Mutations in a nanobody directed at an anti-sigma factor antagonist

A lone glutamate stood out in the target site, the only charged residue on a surface otherwise made of hydrophobic and small or polar residues. The target was an anti-sigma factor antagonist from Acidobacteriota, possibly a single domain of the protein, and the binder was a nanobody. All structures and binding changes described here came from computational prediction rather than measurement.

Target sequence: MKITKRDHEGITILYPEGKITLGDGDQELGEAVRTVLEAGSRRIILNLSKVSYLDSSGVGELVGCYTSIKNKGGELRICGMNSRIFNLITMTSLHSVFDVKETEEESLAGF

Starting nanobody: EVQLVESGGGVVQPGGSLRLSCVASRISIRHRLFAWYRQTPGNQRDWLATITSRGYTLYADSVKGRFTVSRDNAKNTVYLQMNSLRPEDTALYYCRDLLELYWGQGTLVTVSS

Here is the predicted structure of the unmutated complex.
């Protein structure tokens, strides 16, 4: 799995690409978030527009990223979910916890 | 077939504590996410807490600080420790394997003086 990063006015935007599954992308996402937190980033956007699929490990890693960011006093916004991923977040009740936006522009607004 | 069996419910006075258990069979919980929900008559099930396979936890604001979710993979069991119980916590409590959509049968908790 490839993850690219942009910095936009103090906001870190991560762009994972592919699948986030057990043994395939889940650890890479967690490490990318840990790395930007260690570098001092506290406003983080995960843009999932190029993520095609999550399994249970992928969902668990999103929760882990959220808790790691919040424990360091940061904020996480998530955008770009396809309909399958959005439905998964809704049926796991995580939509009540995650700050989900439709677009990256919306995630940047007021961040 | 996967089965989830909740237990530990009962009648308790306000301010009391209960520990609920959710025992899974025919699967290992090791790589699975679990959550606790509760339901009162005529209402939809309310999400309370989630625990990931790596032990990360999330809580609804209504129970944060009073309830603790945990897991013991060796016993194939997920727990909900409920402290400082209030009458509004009276409900049928369910555990759920979040991604396979399996529900338990529920265990009743009644908080009354």
């Amino acid at each position: 799995m490839k993850i690219t990063k942009r910095d936009h006015e103090g906001i870190t935007i991560l762009y994972p690409e592919g699948k986030i599954t057990l043994g395939d992308g889940d650890q890479e996402l967690g490490e990318a978030v840990r790395t930007v937190l260690e570098a001092g980033s506290r406003r983080i956007i995960l843009n999932l527009s190029k993520v095609s699929y999550l399994d249970s490990s992928g969902v668990g890693e999103l929760v882990g990223c959220y808790t790691s960011i919040k424990n360091k006093g940061g904020e996480l916004r998530i955008c770009g979910m396809n309909s399958r991923i959005f439905n998964l977040i809704t049926m796991t009740s995580l939509h009540s916890v995650f700050d989900v936006k439709e677009t990256e522009e919306e995630s940047l607004a007021g961040f | 077939e996967v089965q989830l069996v909740e237990s530990g419910g009962g009648v308790v006075q306000p301010g009391g504590s209960l520990r609920l258990s959710c025992v899974a069979s025919r699967i290992s919980i090791r790589h699975r996410l679990f959550a606790w929900y509760r339901q009162t008559p005529g209402n939809q099930r309310d999400w309370l807490a989630t625990i990931t396979s790596r032990g990360y936890t999330l809580y609804a604001d209504s129970v944060k600080g009073r309830f603790t979710v945990s897991r013991d993979n060796a016993k194939n069991t997920v727990y909900l420790q409920m402290n400082s119980l209030r009458p509004e916590d009276t409900a049928l409590y369910y555990c759920r394997d979040l991604l396979e959509l399996y529900w338990g049968q529920g265990t009743l908790v009644t908080v009354s003086s």

Residues were numbered sequentially along each chain, without an antibody numbering scheme. In the starting model, binder R54 formed a salt bridge with that glutamate, target E61. Binder L33 in CDR1 and T52, Y56 and L58 in CDR2 lay along the target helix spanning S56 to S68. Framework residues Y37 and W47 met the target loop around S93, while CDR3 reached target S56, L88, M91 and T92. Each variant was compared with the parent sequence, meaning the best design up to that point. Mutations always refer to the binder.

1. Predicted binding verdict, L33->I in CDR1: worsened. The leucine had rested against target S56, V59 and G60, whereas isoleucine reached only V59. Binder Y37 gained packing against target S93, evidently without compensating. Isoleucine branches next to the backbone, which may have fitted this stretch of helix less well despite its equal size. L33 was retained.

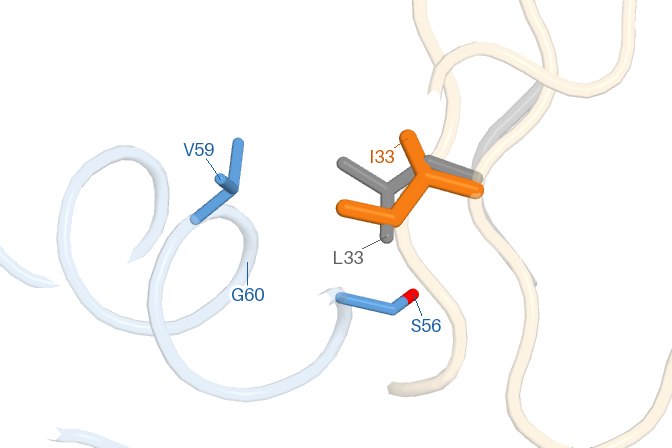
L33->I beside target S56, V59 and G60, with the old side chain in gray, the new one in orange and target residues in blue. Each close-up shows one of several predicted models, with close polar atoms joined by dashes; the text follows the consensus of the predictions, so the two can differ.

2. Model output for L33->F in CDR1: severely impaired binding to the target. No reliable docked arrangement was obtained, so the phenylalanine's contacts could not be assessed. A rigid ring was probably too bulky for the space that leucine occupied against target S56, V59 and G60. The mutation was discarded.

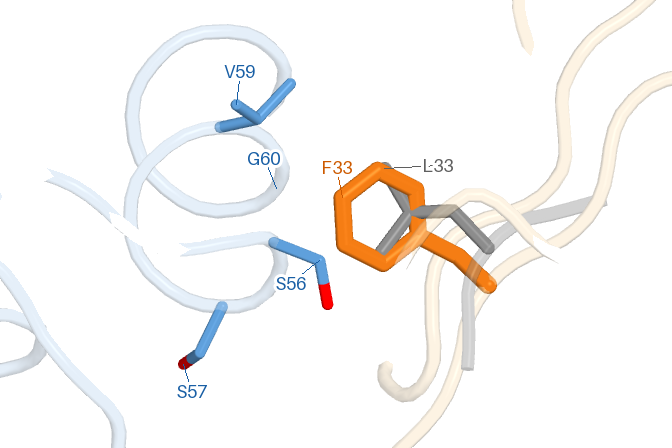
L33->F with target S56, S57, V59 and G60.

3. Our model estimated that L58->F in CDR2, together with L99->F in CDR3, greatly diminished binding. In the parent sequence, L58 sat among target V63, Y66 and V97, and L99 touched target S56 and L88. The variant could not be placed on the target with confidence. Either ring might have crowded its site, but their effects were not separable. Both leucines were kept.

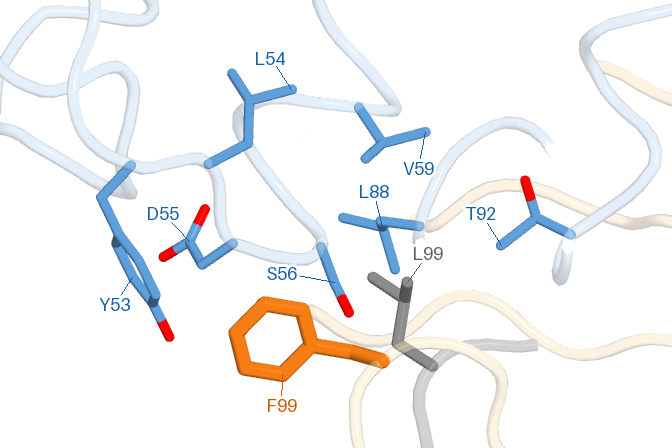
L99->F with target Y53, L54, D55, S56, V59, L88 and T92.

4. Looking at L98->E in CDR3, the predicted binding verdict was favorable. Glutamate lay against target T92 just as leucine had, while binder L33 lost its packing on target S56 and G60. These contacts did not explain the gain, although a polar side chain may have been more comfortable beside the threonine hydroxyl. This variant became the parent sequence.

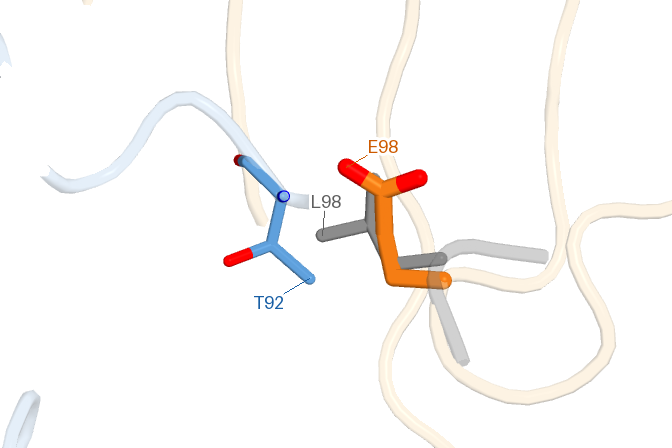
L98->E next to target T92.

5. For the L33->Y variant, predicted binding to the target deteriorated sharply. In the current parent sequence, this CDR1 leucine touched target V59 and made a backbone hydrogen bond with target S56. Tyrosine lay against both residues but lost the hydrogen bond. Together with the phenylalanine result, this suggested that the position accommodated aromatic rings poorly. L33 again stayed.

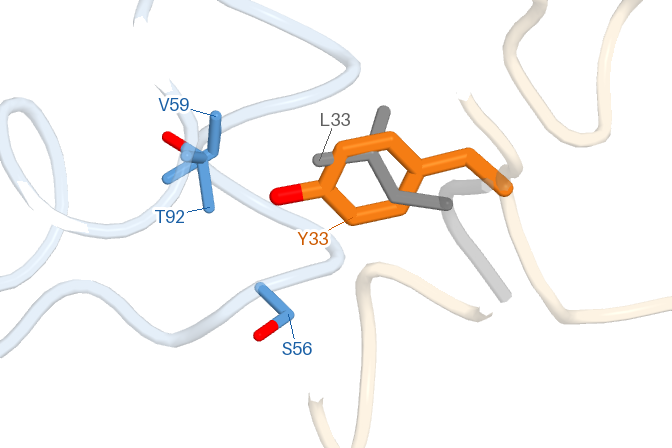
L33->Y with target S56, V59 and T92.

6. Predicted binding verdict, L58->G in CDR2: much worsened. Glycine removed the side chain that had nestled among target V63, Y66 and V97, and the model found no dependable binding orientation. The leucine probably served as a hydrophobic anchor between the helix and the neighboring loop, though added backbone flexibility could also have contributed. The parent sequence was unchanged.

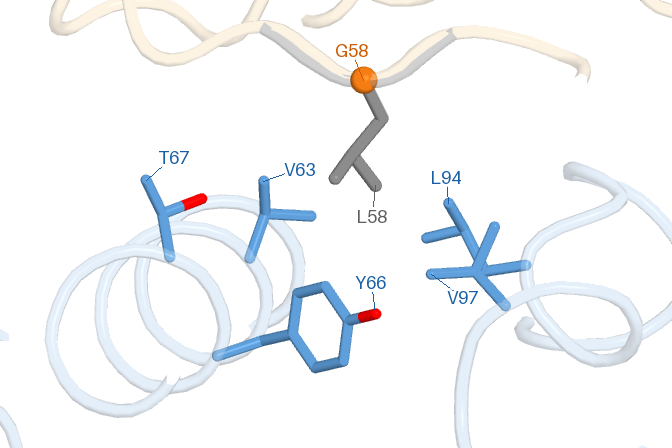
L58->G, laid onto the earlier design's pose, with target V63, Y66, T67, L94 and V97.

7. Model output for T52->I with Y56->F, both in CDR2: strongly impaired binding to the target. T52 had fitted against target G60 and V63, and Y56 had covered target G64, but the variant's placement was too uncertain to assign contacts. Glycines let a partner approach a helix closely, so the larger isoleucine may have been obstructive. Each mutation also removed a hydroxyl, and neither could be blamed alone. Both were rejected.

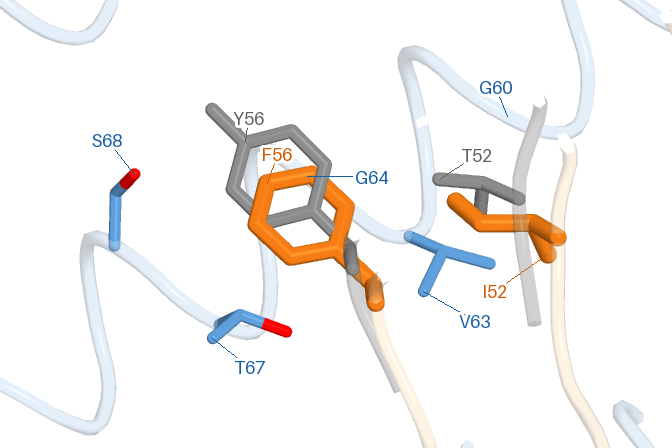
T52->I and Y56->F with target G60, V63, G64, T67 and S68.

8. Our model estimated that E100->D and L101->F, both in CDR3, greatly boosted binding. Neither acidic residue at position 100 contacted the target consistently. At position 101, leucine had touched target M91, and phenylalanine extended this contact to T92. Elsewhere, binder L33 regained target G60 and binder L99 lost target L88. Aromatic rings pack well against methionine, making F101 a plausible contributor, although this pair did not isolate it. Both mutations were carried forward.

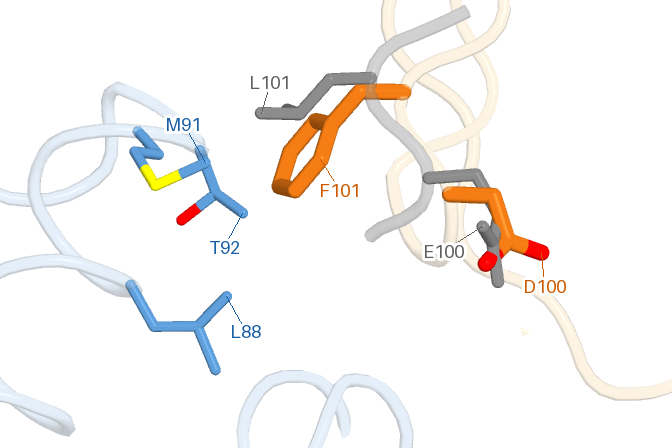
E100->D and L101->F with target L88, M91 and T92.

9. Looking at R54->H in CDR2, the predicted binding verdict was neutral. Arginine had formed the salt bridge with target E61 but also lay near the positively charged target R34. Histidine made no persistent contact. Losing an attraction and a repulsion together may have left little net change. R54 remained in the parent sequence.

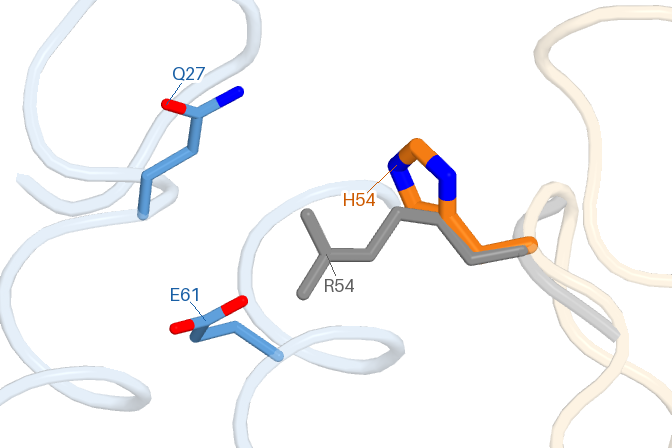
R54->H with target Q27 and E61.

10. For the variant combining F34->M in CDR1 and L99->V in CDR3, binding to the target was predicted to improve. Position 34 had no lasting target contact in either form, and valine, like leucine, only grazed target S56. However, binder E98 gained a backbone hydrogen bond with S56, while binder L33 lost target G60. The benefit may therefore have come indirectly from a resettling of CDR3, with neither mutation individually creditable. Both entered the parent sequence.

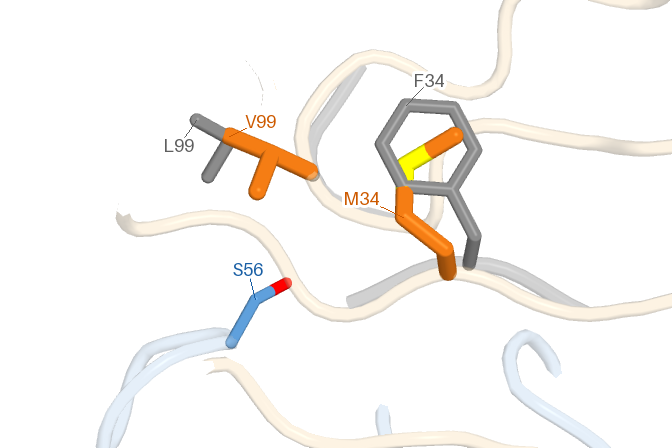
F34->M and L99->V with target S56.

11. Predicted binding verdict, E98->L with V99->I in CDR3: worsened. Leucine preserved the backbone hydrogen bond with target S56 and the packing on target T92. Isoleucine met S56 more fully than valine had, while binder W47 lost contact with target L94. The decline agreed with the preference for glutamate over leucine in variant 4, but a contribution from I99 could not be excluded. E98 and V99 were retained.

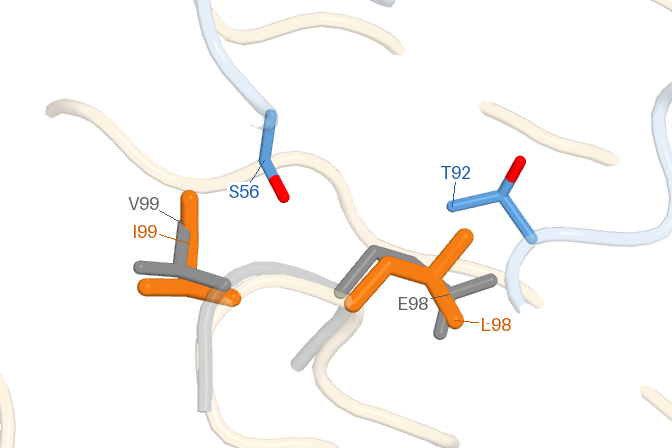
E98->L and V99->I with target S56 and T92.

12. Model output for F101->V in CDR3: severely impaired binding to the target. Valine still touched target M91 but no longer reached T92, and binder E98 lost its backbone hydrogen bond with target S56. This single mutation supported the importance of a large side chain at position 101, which probably both covered the target surface and steadied the loop. F101 was kept.

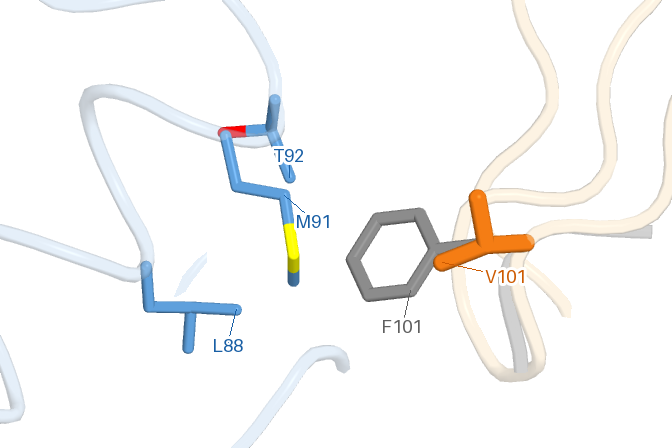
F101->V with target L88, M91 and T92.

13. Our model estimated that E98->D in CDR3 left binding essentially unchanged. Aspartate maintained the backbone hydrogen bond with target S56 and the contact with target T92, and binder F101 additionally touched target L88. The length of the acidic side chain thus appeared to matter little. The parent sequence kept E98.

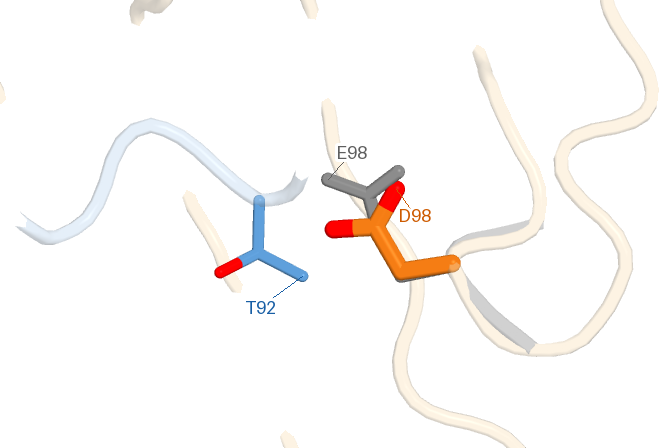
E98->D next to target T92.

14. Looking at Y56->S with L58->F in CDR2, the predicted binding verdict was strongly unfavorable. The mutations removed the ring over target G64 and enlarged the residue among target V63, Y66 and V97, and no trustworthy complex emerged. Variant 3 had also contained F58, which cast suspicion on that ring, but it was never tested alone. Neither mutation was adopted.

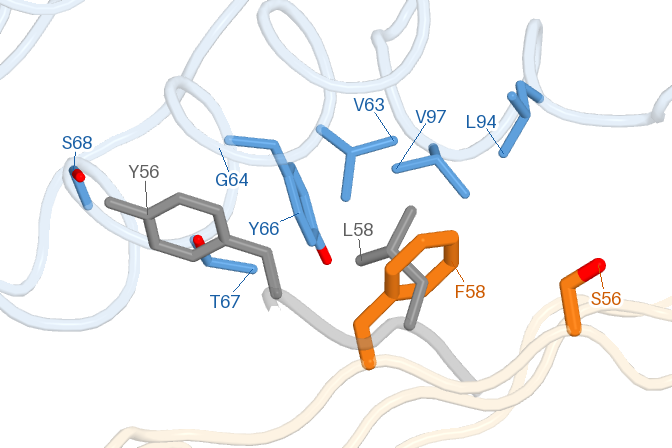
Y56->S and L58->F with target V63, G64, Y66, T67, S68, L94 and V97.

15. For the L33->M variant, predicted binding to the target stayed about the same. Methionine preserved this CDR1 position's contact with target V59 and also reached target T92, without evident benefit. Its flexible chain could presumably adapt where isoleucine and the aromatic residues could not. L33 was retained.

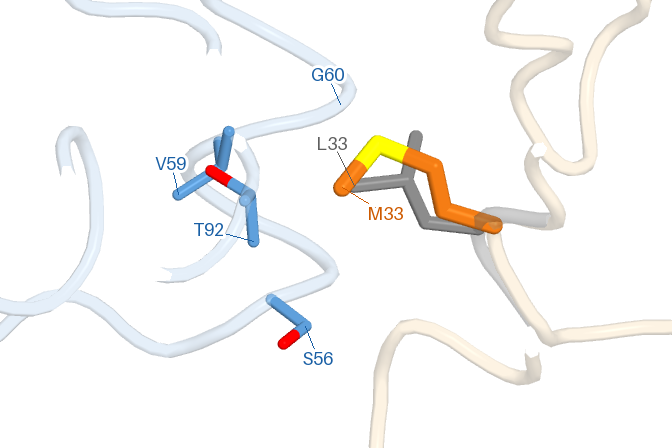
L33->M with target S56, V59, G60 and T92.

16. Predicted binding verdict, T52->G in CDR2: much worsened. Threonine had fitted against target G60 and V63, whereas glycine made no stable contact. The mutation probably left a gap against the helix and may have loosened the loop. T52 was kept.

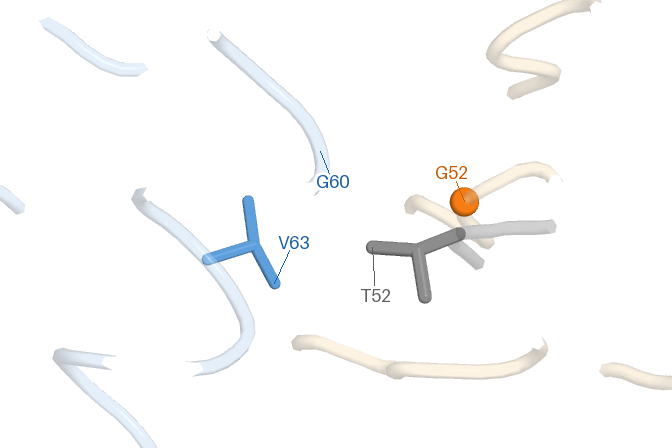
T52->G with target G60 and V63.

The best design was variant 10, which differed from the start by F34->M, L98->E, L99->V, E100->D and L101->F. Its predicted binding was far better than that of the starting nanobody, and its interface was modelled with confidence.

Final nanobody: EVQLVESGGGVVQPGGSLRLSCVASRISIRHRLMAWYRQTPGNQRDWLATITSRGYTLYADSVKGRFTVSRDNAKNTVYLQMNSLRPEDTALYYCRDEVDFYWGQGTLVTVSS

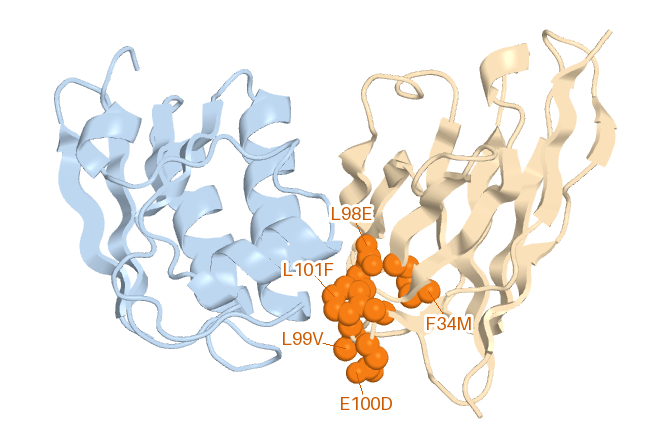
The final complex, with the target in pale blue, the binder in pale orange and side chains that differ from the start as orange spheres.

Overall, the predictions favored a close fit along the target helix: leucine or methionine at binder position 33 against target V59, a compact threonine at 52 against G60 and V63, and leucine at 58 among V63, Y66 and V97. Binder Y56 over target G64 was changed only in pairs, so its own contribution remained uncertain. In CDR3, they favored a large hydrophobic residue, phenylalanine, at 101 over target M91 and T92, and an acidic residue at 98, with valine acceptable at 99. Binder H31 on target L22, Y37 and W47 on the S93 loop, and R96 hydrogen-bonded to the M91 backbone completed the interface but were never varied. The salt bridge from binder R54 to target E61 appeared dispensable. The predictions argued against isoleucine or aromatic rings at 33, glycine at 52 or 58, valine at 101 and, more tentatively, added bulk at 52 or 58.